The target is the HTH-type transcriptional regulator ImmR from Roseburia.

Target sequence: MIRLKELREAKHMSQQAVADVFHVTQQTIFKYEHALAEPDLDVILHMADFFDTSVDYLIGYTDVPFRYEVYPKDSITQSEQRVLEYYRRLSPKVQTLVQALADENQ

Starting minibinder: PSPAERRRALRKFKRVLRKLIAGQEIDSGESERLARRSRRIVAESETLEELKAAVDRLFGEYDEGEPPDLVLALMILVAQQEKRMQ

Here is the predicted structure of the unmutated complex.
Amino acid sequence: MIRLKELREAKHMSQQAVADVFHVTQQTIFKYEHALAEPDLDVILHMADFFDTSVDYLIGYTDVPFRYEVYPKDSITQSEQRVLEYYRRLSPKVQTLVQALADENQ
Amino acid sequence: PSPAERRRALRKFKRVLRKLIAGQEIDSGESERLARRSRRIVAESETLEELKAAVDRLFGEYDEGEPPDLVLALMILVAQQEKRMQ
């Protein structure tokens, strides 16, 4: 599930307005928001740019591996980008373990 | 942080890394050797800087290849620990 509804509402946009930006139908936006369809990678990249967010935040993969409250795309350092990339490559079992250990290490 | 605080943080962090290594599945001679090497790195590093350098060297051995999950997990946790100690 992608965070499209949250990001759309933060910009005070209707589903139709978002559909117009991405050249799809409002029904397609509805399907994306309810996990009834998945956008192509190129659409995901354009959405991340349009909403000024990271791909990882948009797709809900991980958004808080660090103590920062907000991740505008410009505020993520090269080091943080590498950490997010490594995390995405982990198997789900190891992702869970790393998350639990990071929490314990607080 | 003070030198004493850094030493305590390193000891706590080493316990975390030992749990990570112990949680890995050993399914080959290669995974066993990697686990042993990782344990040695954790035991022998006396500062976070030494630990980071050793983990970076380990990661560099995979170059353009696919590092095992353990190596990626070490990179993640060390990077997060660096941020906490700033």

All structures and binding effects described here come from computation, not from experiment.

Round 1 tests K12→R/D69→F. In the starting design, K12 on helix 1 lies against target N105 and hydrogen-bonds to the backbone of target Q106. D69 on helix 4 touches target L90 and V94 and hydrogen-bonds to target S91, including its backbone. Predicted affinity decreases, and no reliable bound model emerges. Phenylalanine cannot replace the carboxylate's hydrogen bonds, a plausible cause, although R12 may contribute.

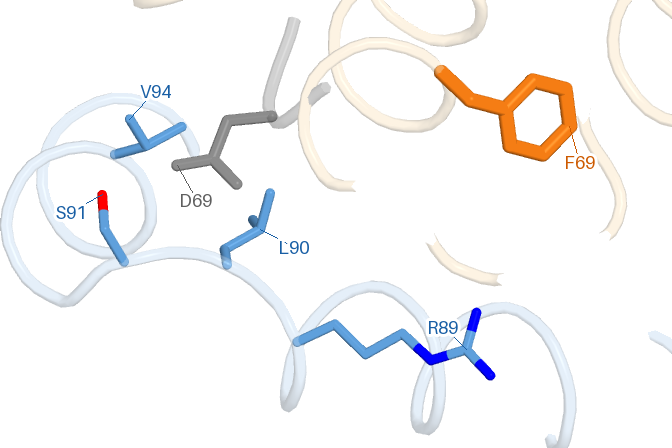
D69→F overlaid on the parent's pose near target R89, L90, S91 and V94, with the old side chain gray, the new one orange and target residues blue. Here and below, any dashes link polar atoms that lie close in one sampled model; a bond that most other predictions lack is treated as absent in the text.

Round 2 makes P67→V in the loop before helix 4, where the proline has no consistent contact with the target. Predicted binding is improved, and this variant becomes the parent. V67 only grazes target R89, which hardly explains the gain. Removing proline may let the loop settle differently.

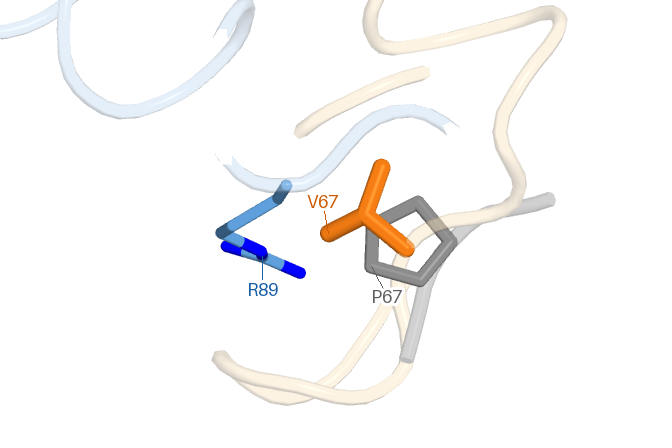
P67→V beside target R89.

In round 3, D69→I replaces the aspartate that bonds to target S91 and touches target L90 and V94. The mutation is predicted to be strongly deleterious, and the binder cannot be placed with confidence. Isoleucine might seem a good match for the two hydrophobic neighbors, but its side chain accepts no hydrogen bonds. The polar link to target S91 probably matters more than added nonpolar surface.

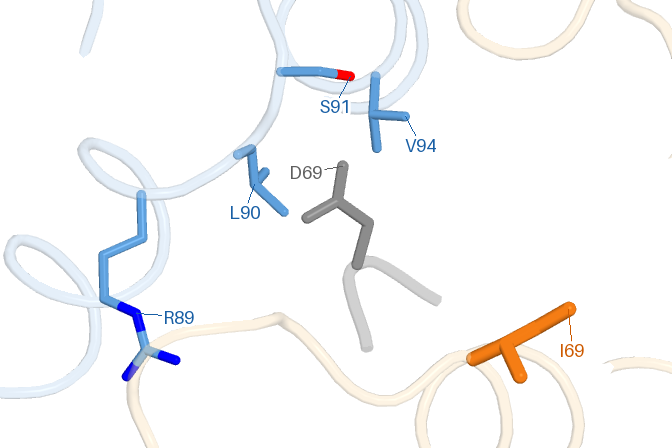
D69→I superimposed on the parent's pose, with target R89, L90, S91 and V94.

Round 4 combines E64→D/A79→I. The loop residue E64 makes no lasting target contact, and A79 on helix 4 just reaches target V83. Predicted affinity decreases sharply. One mutation shortens an acidic side chain and the other adds bulk at the interface, but without a trustworthy complex the loss cannot be assigned to either.

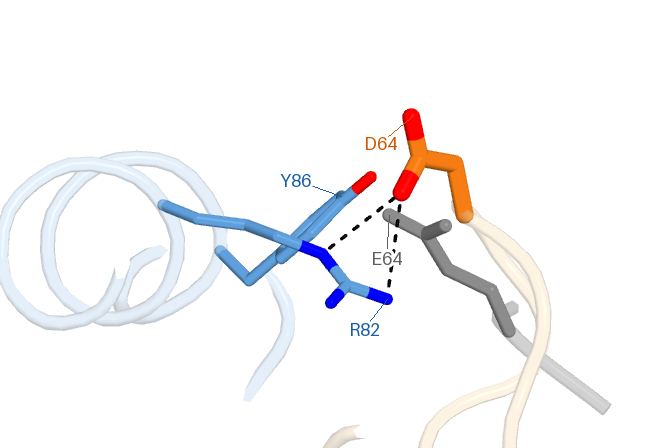
E64→D, shown with target R82 and Y86.

Round 5 introduces L72→G/Q80→D, both on helix 4. L72 rests against target Y86, R89 and L90, while Q80 lightly touches target A102. The variant is predicted to bind more weakly, and its placement is uncertain. Glycine removes a whole hydrophobic side chain and tends to destabilize helices, so it is the likelier culprit, though the new charge at 80 is not tested separately.

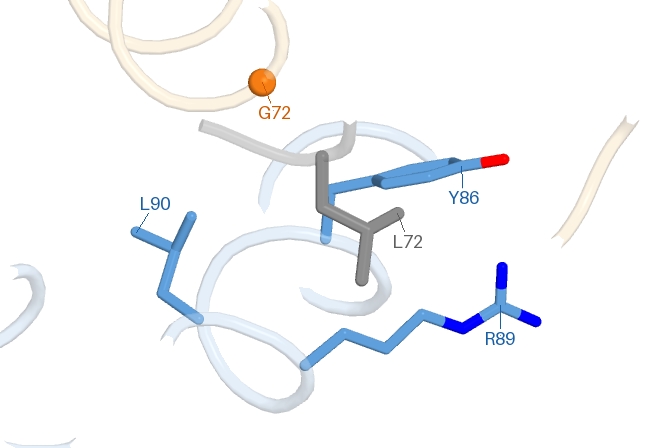
L72→G with target Y86, R89 and L90.

Round 6 pairs K19→R/D69→E. K19 on helix 1 lies along target L101 and forms a salt bridge with target E104, and D69 supplies the hydrogen bonds to target S91. Predicted binding is greatly reduced, with no dependable model of the complex. Both mutations preserve charge while changing reach and shape. Either could upset a polar contact, and this round cannot tell them apart.

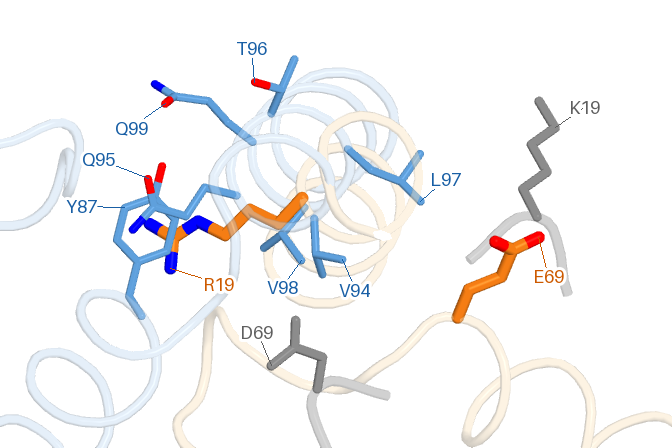
D69→E and K19→R laid over the parent's pose, with target Y87, V94, Q95, T96, L97, V98 and Q99.

Round 7 makes F13→L/D63→P/E64→D/K83→M. F13 on helix 1 skims target N105, the loop residues D63 and E64 have no steady target partners, and K83 on helix 4 forms a salt bridge with target E80. Predicted affinity increases, and all four mutations are carried forward.

M83 gives up the salt bridge and packs against target S79 and E80, while L13 still skims target N105 and the loop pair stays clear of the target. Elsewhere, binder L77 gains contact with target L101, binder I76 loses target V83, and binder R84 loses its packing against target N105. Methionine's flexible nonpolar chain may fit better than lysine, but no single mutation can be credited.

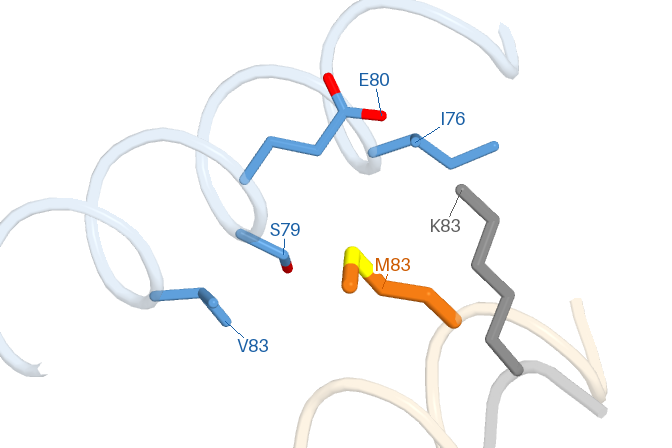
K83→M with target I76, S79, E80 and V83.

Round 8 tries V16→N/L20→I/L77→W/M83→S. On helix 1, V16 contacts target L101 and N105, and L20 contacts target L97 and L101. On helix 4, L77 meets target L101 and A102, and M83 meets target S79 and E80. The set is predicted to impair binding severely, and no convincing bound arrangement is found. Three of the residues surround target L101, so changing their polarity, branching and size at once probably disrupts that hydrophobic cluster.

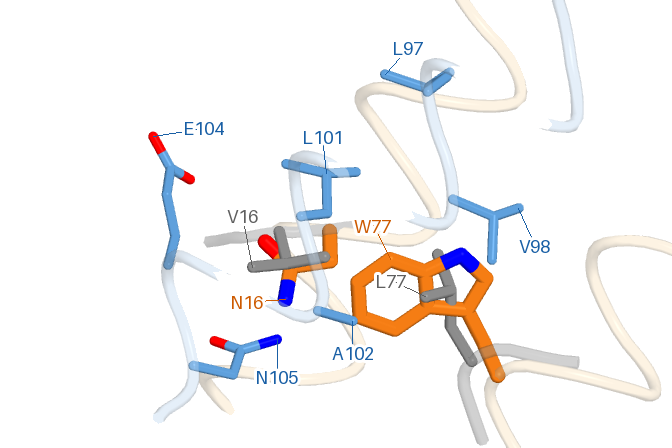
L77→W and V16→N with target L97, V98, L101, A102, E104 and N105.

Round 9 tests V67→Y/D69→E. V67 brushes target R89, and D69 bonds to target S91 between target L90 and V94. The variant is predicted to bind more tightly and takes over as parent. E69 keeps all of the aspartate's contacts, and Y67 likewise only brushes target R89. Binder K52 is also no longer close to target R82, which may ease repulsion between the positive charges. Neither mutation is isolated, but glutamate evidently can serve at 69, which shifts suspicion in round 6 toward K19→R.

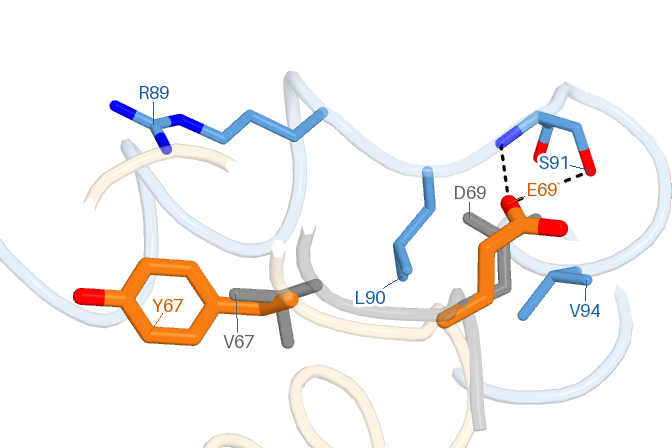
D69→E and V67→Y with target R89, L90, S91 and V94.

In round 10, E69→K/L77→M alters the glutamate bonded to target S91 and the leucine against target L101 and A102. Predicted affinity decreases steeply, leaving no credible complex to inspect. Lysine reverses the charge and offers a hydrogen-bond donor where the parent has an acceptor, which likely breaks the link to target S91. The milder methionine substitution may add to the loss.

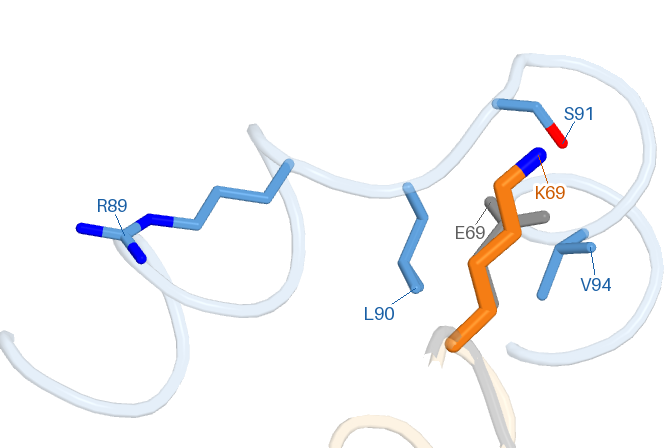
E69→K placed on the parent's pose, with target R89, L90, S91 and V94.

Round 11 applies V16→T/M83→K. In the current parent, V16 touches target L101, E104 and N105, and M83 touches target S79 and E80. The pair is predicted to be highly deleterious. T16 retains only target L101, and binder K19 stops packing against target E104. K83 regains the salt bridge with target E80 in place of methionine's packing. Threonine is about the size of valine, so its hydroxyl may be the problem beside a leucine, though the two mutations are not separated. Restoring the salt bridge does not rescue the variant.

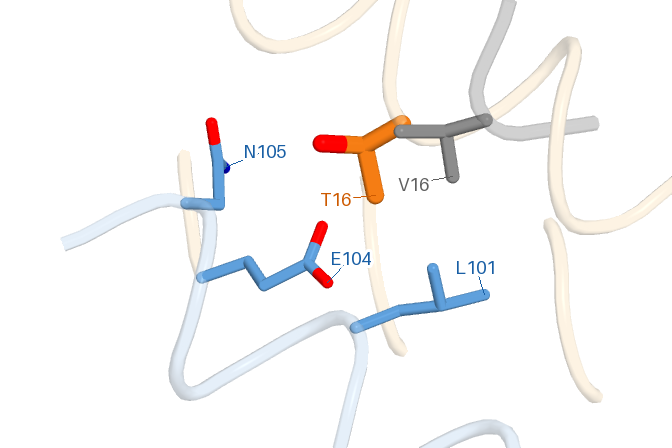
V16→T with target L101, E104 and N105.

Round 12 makes K12→N/L13→D/L72→F/A79→V. K12 contacts target N105 and the backbone of target Q106, and L13 grazes target N105. L72 sits against target Y86 and L90, and A79 grazes target V83. Predicted binding is much reduced, and the position of the binder is unresolved. Asparagine may be too short to reach lysine's partners, aspartate puts a charge at a hydrophobic position, and phenylalanine may crowd target Y86. Any of these could contribute.

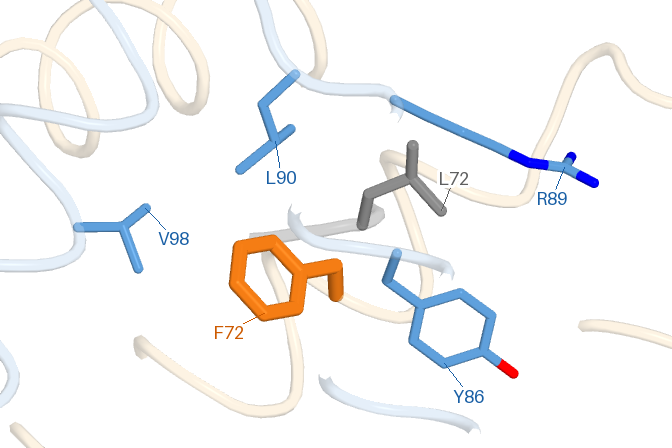
L72→F overlaid on the parent's pose, with target Y86, R89, L90 and V98.

Round 13 changes one residue, L20→D, where the leucine packs against target L97 and L101. This is predicted to impair binding heavily, and no reliable complex results. Aspartate is shorter and charged, and two leucines offer nothing to compensate for stripping water from a carboxylate. The position appears to need a hydrophobic side chain.

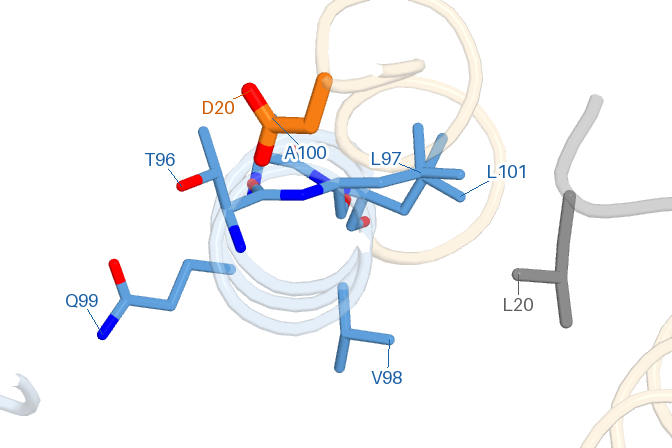
L20→D superimposed on the parent's pose, with target T96, L97, V98, Q99, A100 and L101.

Round 14 tests A73→V on helix 4, where the alanine makes only slight contact with target V98. Predicted affinity decreases markedly, and the binder has no well-defined placement. A light contact need not mean there is spare room. Valine's two extra methyl groups may push the helices apart, and its branching near the backbone also suits a helix less well.

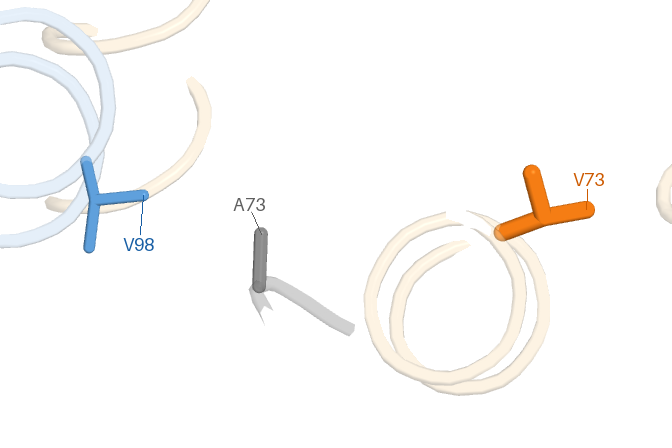
A73→V laid over the parent's pose beside target V98.

In round 15, F59→V replaces the helix 3 phenylalanine that lies against target Y86. The variant is predicted to bind far more weakly. V59 has no consistent contact with the target. Valine is still hydrophobic, so the loss probably reflects the reach and broad face of the ring, which joins binder L72, M75 and I76 around the target's tyrosine.

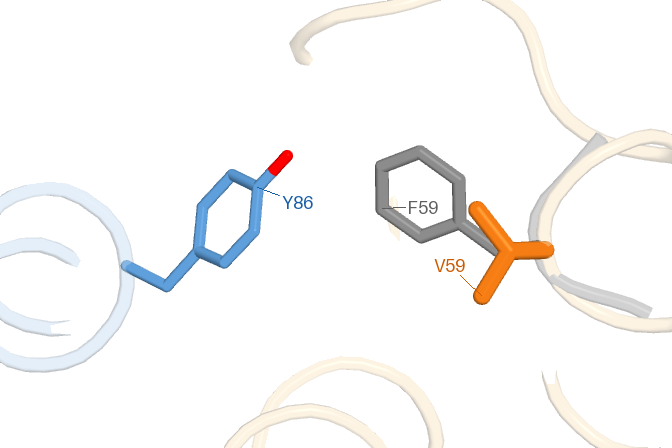
F59→V beside target Y86.

Round 16 combines P63→D/Y67→P/E69→D/Q80→L. P63 has no steady target contact, Y67 brushes target R89, E69 bonds to target S91, and Q80 lightly touches target V83 and A102. Predicted binding is essentially unchanged, and the parent is kept. D63 and P67 behave like the residues they replace, D69 preserves the hydrogen bonds, and L80 packs against target V83. Either acid seems workable at 69, although gains and losses among the four mutations could cancel.

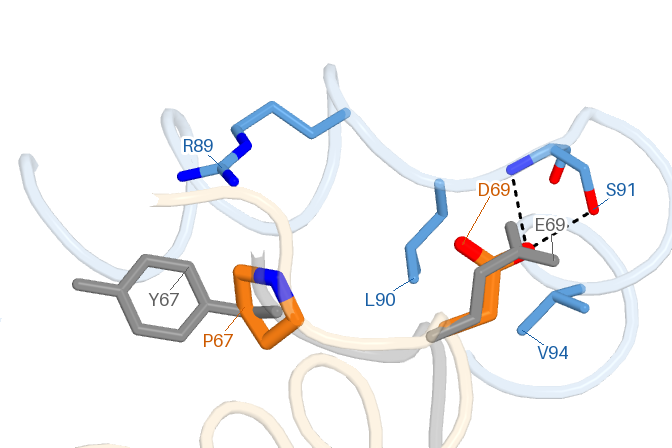
E69→D and Y67→P with target R89, L90, S91 and V94.

Round 17 introduces L13→K/G65→A/E69→I/Q81→I. L13 and the loop residue G65 make marginal contact with target N105 and R89, respectively. E69 hydrogen-bonds to target S91, and Q81 on helix 4 does so to target N105. Predicted binding is drastically reduced, with no trustworthy bound model. Both isoleucines remove hydrogen-bonding groups. Given round 3, the one at 69 may be enough to explain the loss, so little can be concluded about the other mutations.

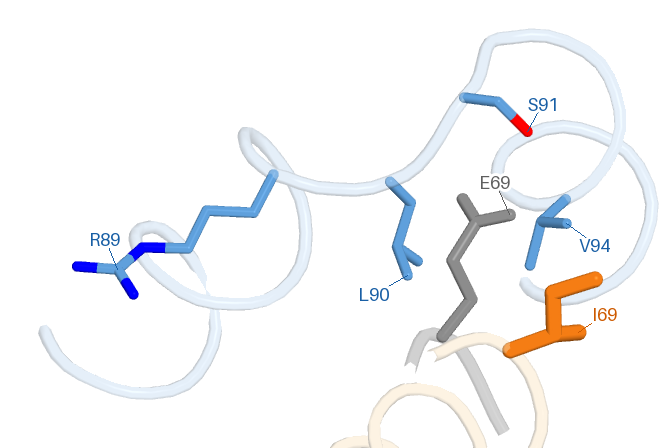
E69→I placed on the parent's pose, with target R89, L90, S91 and V94.

Round 18 tests A79→I alone, at the alanine that just reaches target V83. The mutation is predicted to be beneficial and is carried forward. I79 packs against target S79, R82, V83 and Y86, apparently filling space that alanine leaves empty. Binder Q80 also settles against target V83. The gain comes even though binder K52 is again near target R82 and binder R84 loses its contacts with target A102, N105 and Q106.

The new parent contains both mutations from round 4, where together they were predicted to be strongly deleterious. Their effect seems to depend on the surrounding sequence, in a way the contacts do not explain.

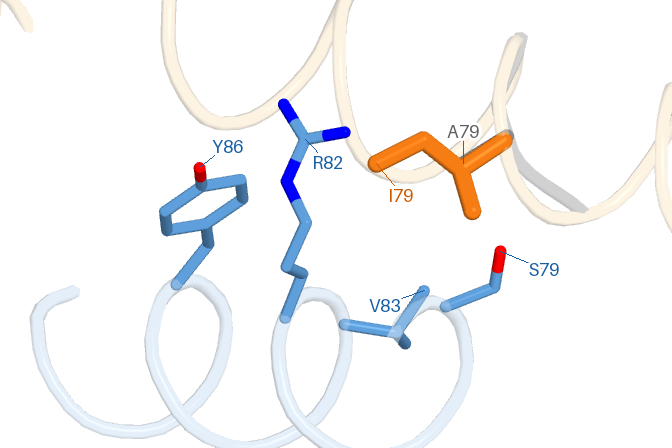
A79→I with target S79, R82, V83 and Y86.

Round 19 makes E69→L, replacing the glutamate that touches target L90 and V94 and bonds to target S91. Predicted affinity decreases greatly, and the complex can no longer be modelled with confidence. As with isoleucine, a nonpolar side chain probably cannot make up for the lost hydrogen bonds.

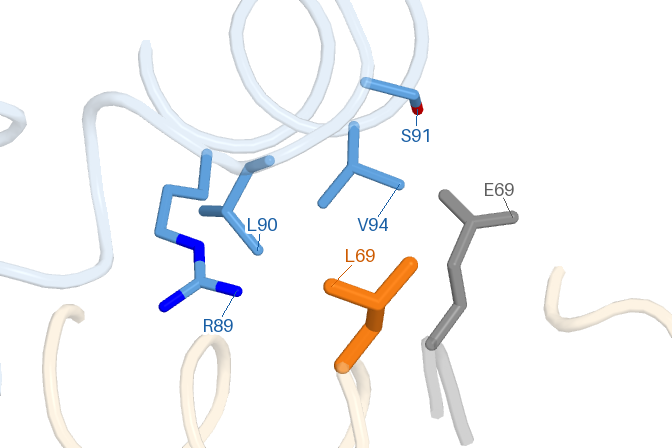
E69→L overlaid on the parent's pose, with target R89, L90, S91 and V94.

The best design overall is the round 18 variant, which differs from the start by F13→L/D63→P/E64→D/P67→Y/D69→E/A79→I/K83→M. It is predicted to bind much more tightly than the starting design, and its interface is modelled with confidence.

Final sequence: PSPAERRRALRKLKRVLRKLIAGQEIDSGESERLARRSRRIVAESETLEELKAAVDRLFGEYPDGEYPELVLALMILVIQQEMRMQ

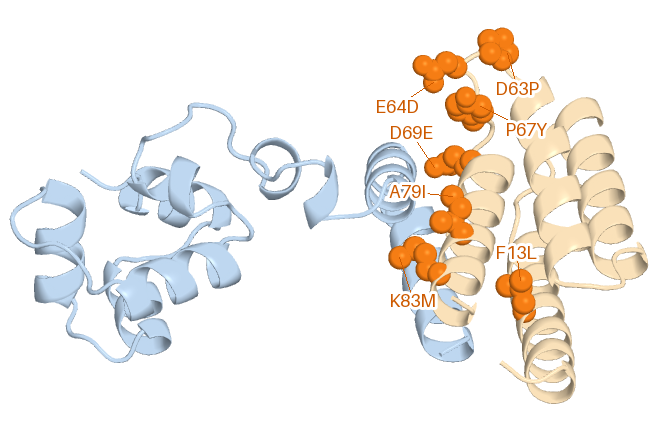
The whole final complex, with the target pale blue, the binder pale orange and side chains that differ from the start as orange spheres.

The predictions favor a binder that covers the target's two C-terminal helices with well-fitted hydrophobic side chains and holds the turn between them with a carboxylate. That acid is D or E at binder position 69, hydrogen-bonded to target S91. Every variant with a nonpolar or positive residue there is predicted to bind more weakly.

Around target Y86, the predictions favor the large ring of binder F59 alongside L72, M75 and I76, with I79 filling the space toward target V83. Around target L101, they favor nonpolar binder residues V16, L20 and L77, while position 73, facing target V98, does better as alanine than as valine. Binder M83 near target E80 is also in the best design, though its contribution is never isolated.

Polar contacts line the edges: binder R15 and K19 with target E104, binder E25 with target K93, binder K12 with the backbone of target Q106, and binder Q81 with target N105. None is tested alone, so keeping them is a precaution. Binder loop positions 63, 64 and 67 appear more tolerant. The changes to avoid, by these predictions, are losing the acid at 69, putting charge at 20, shrinking 59 and enlarging 73, and probably also adding polarity at 16 or removing the side chain at 72.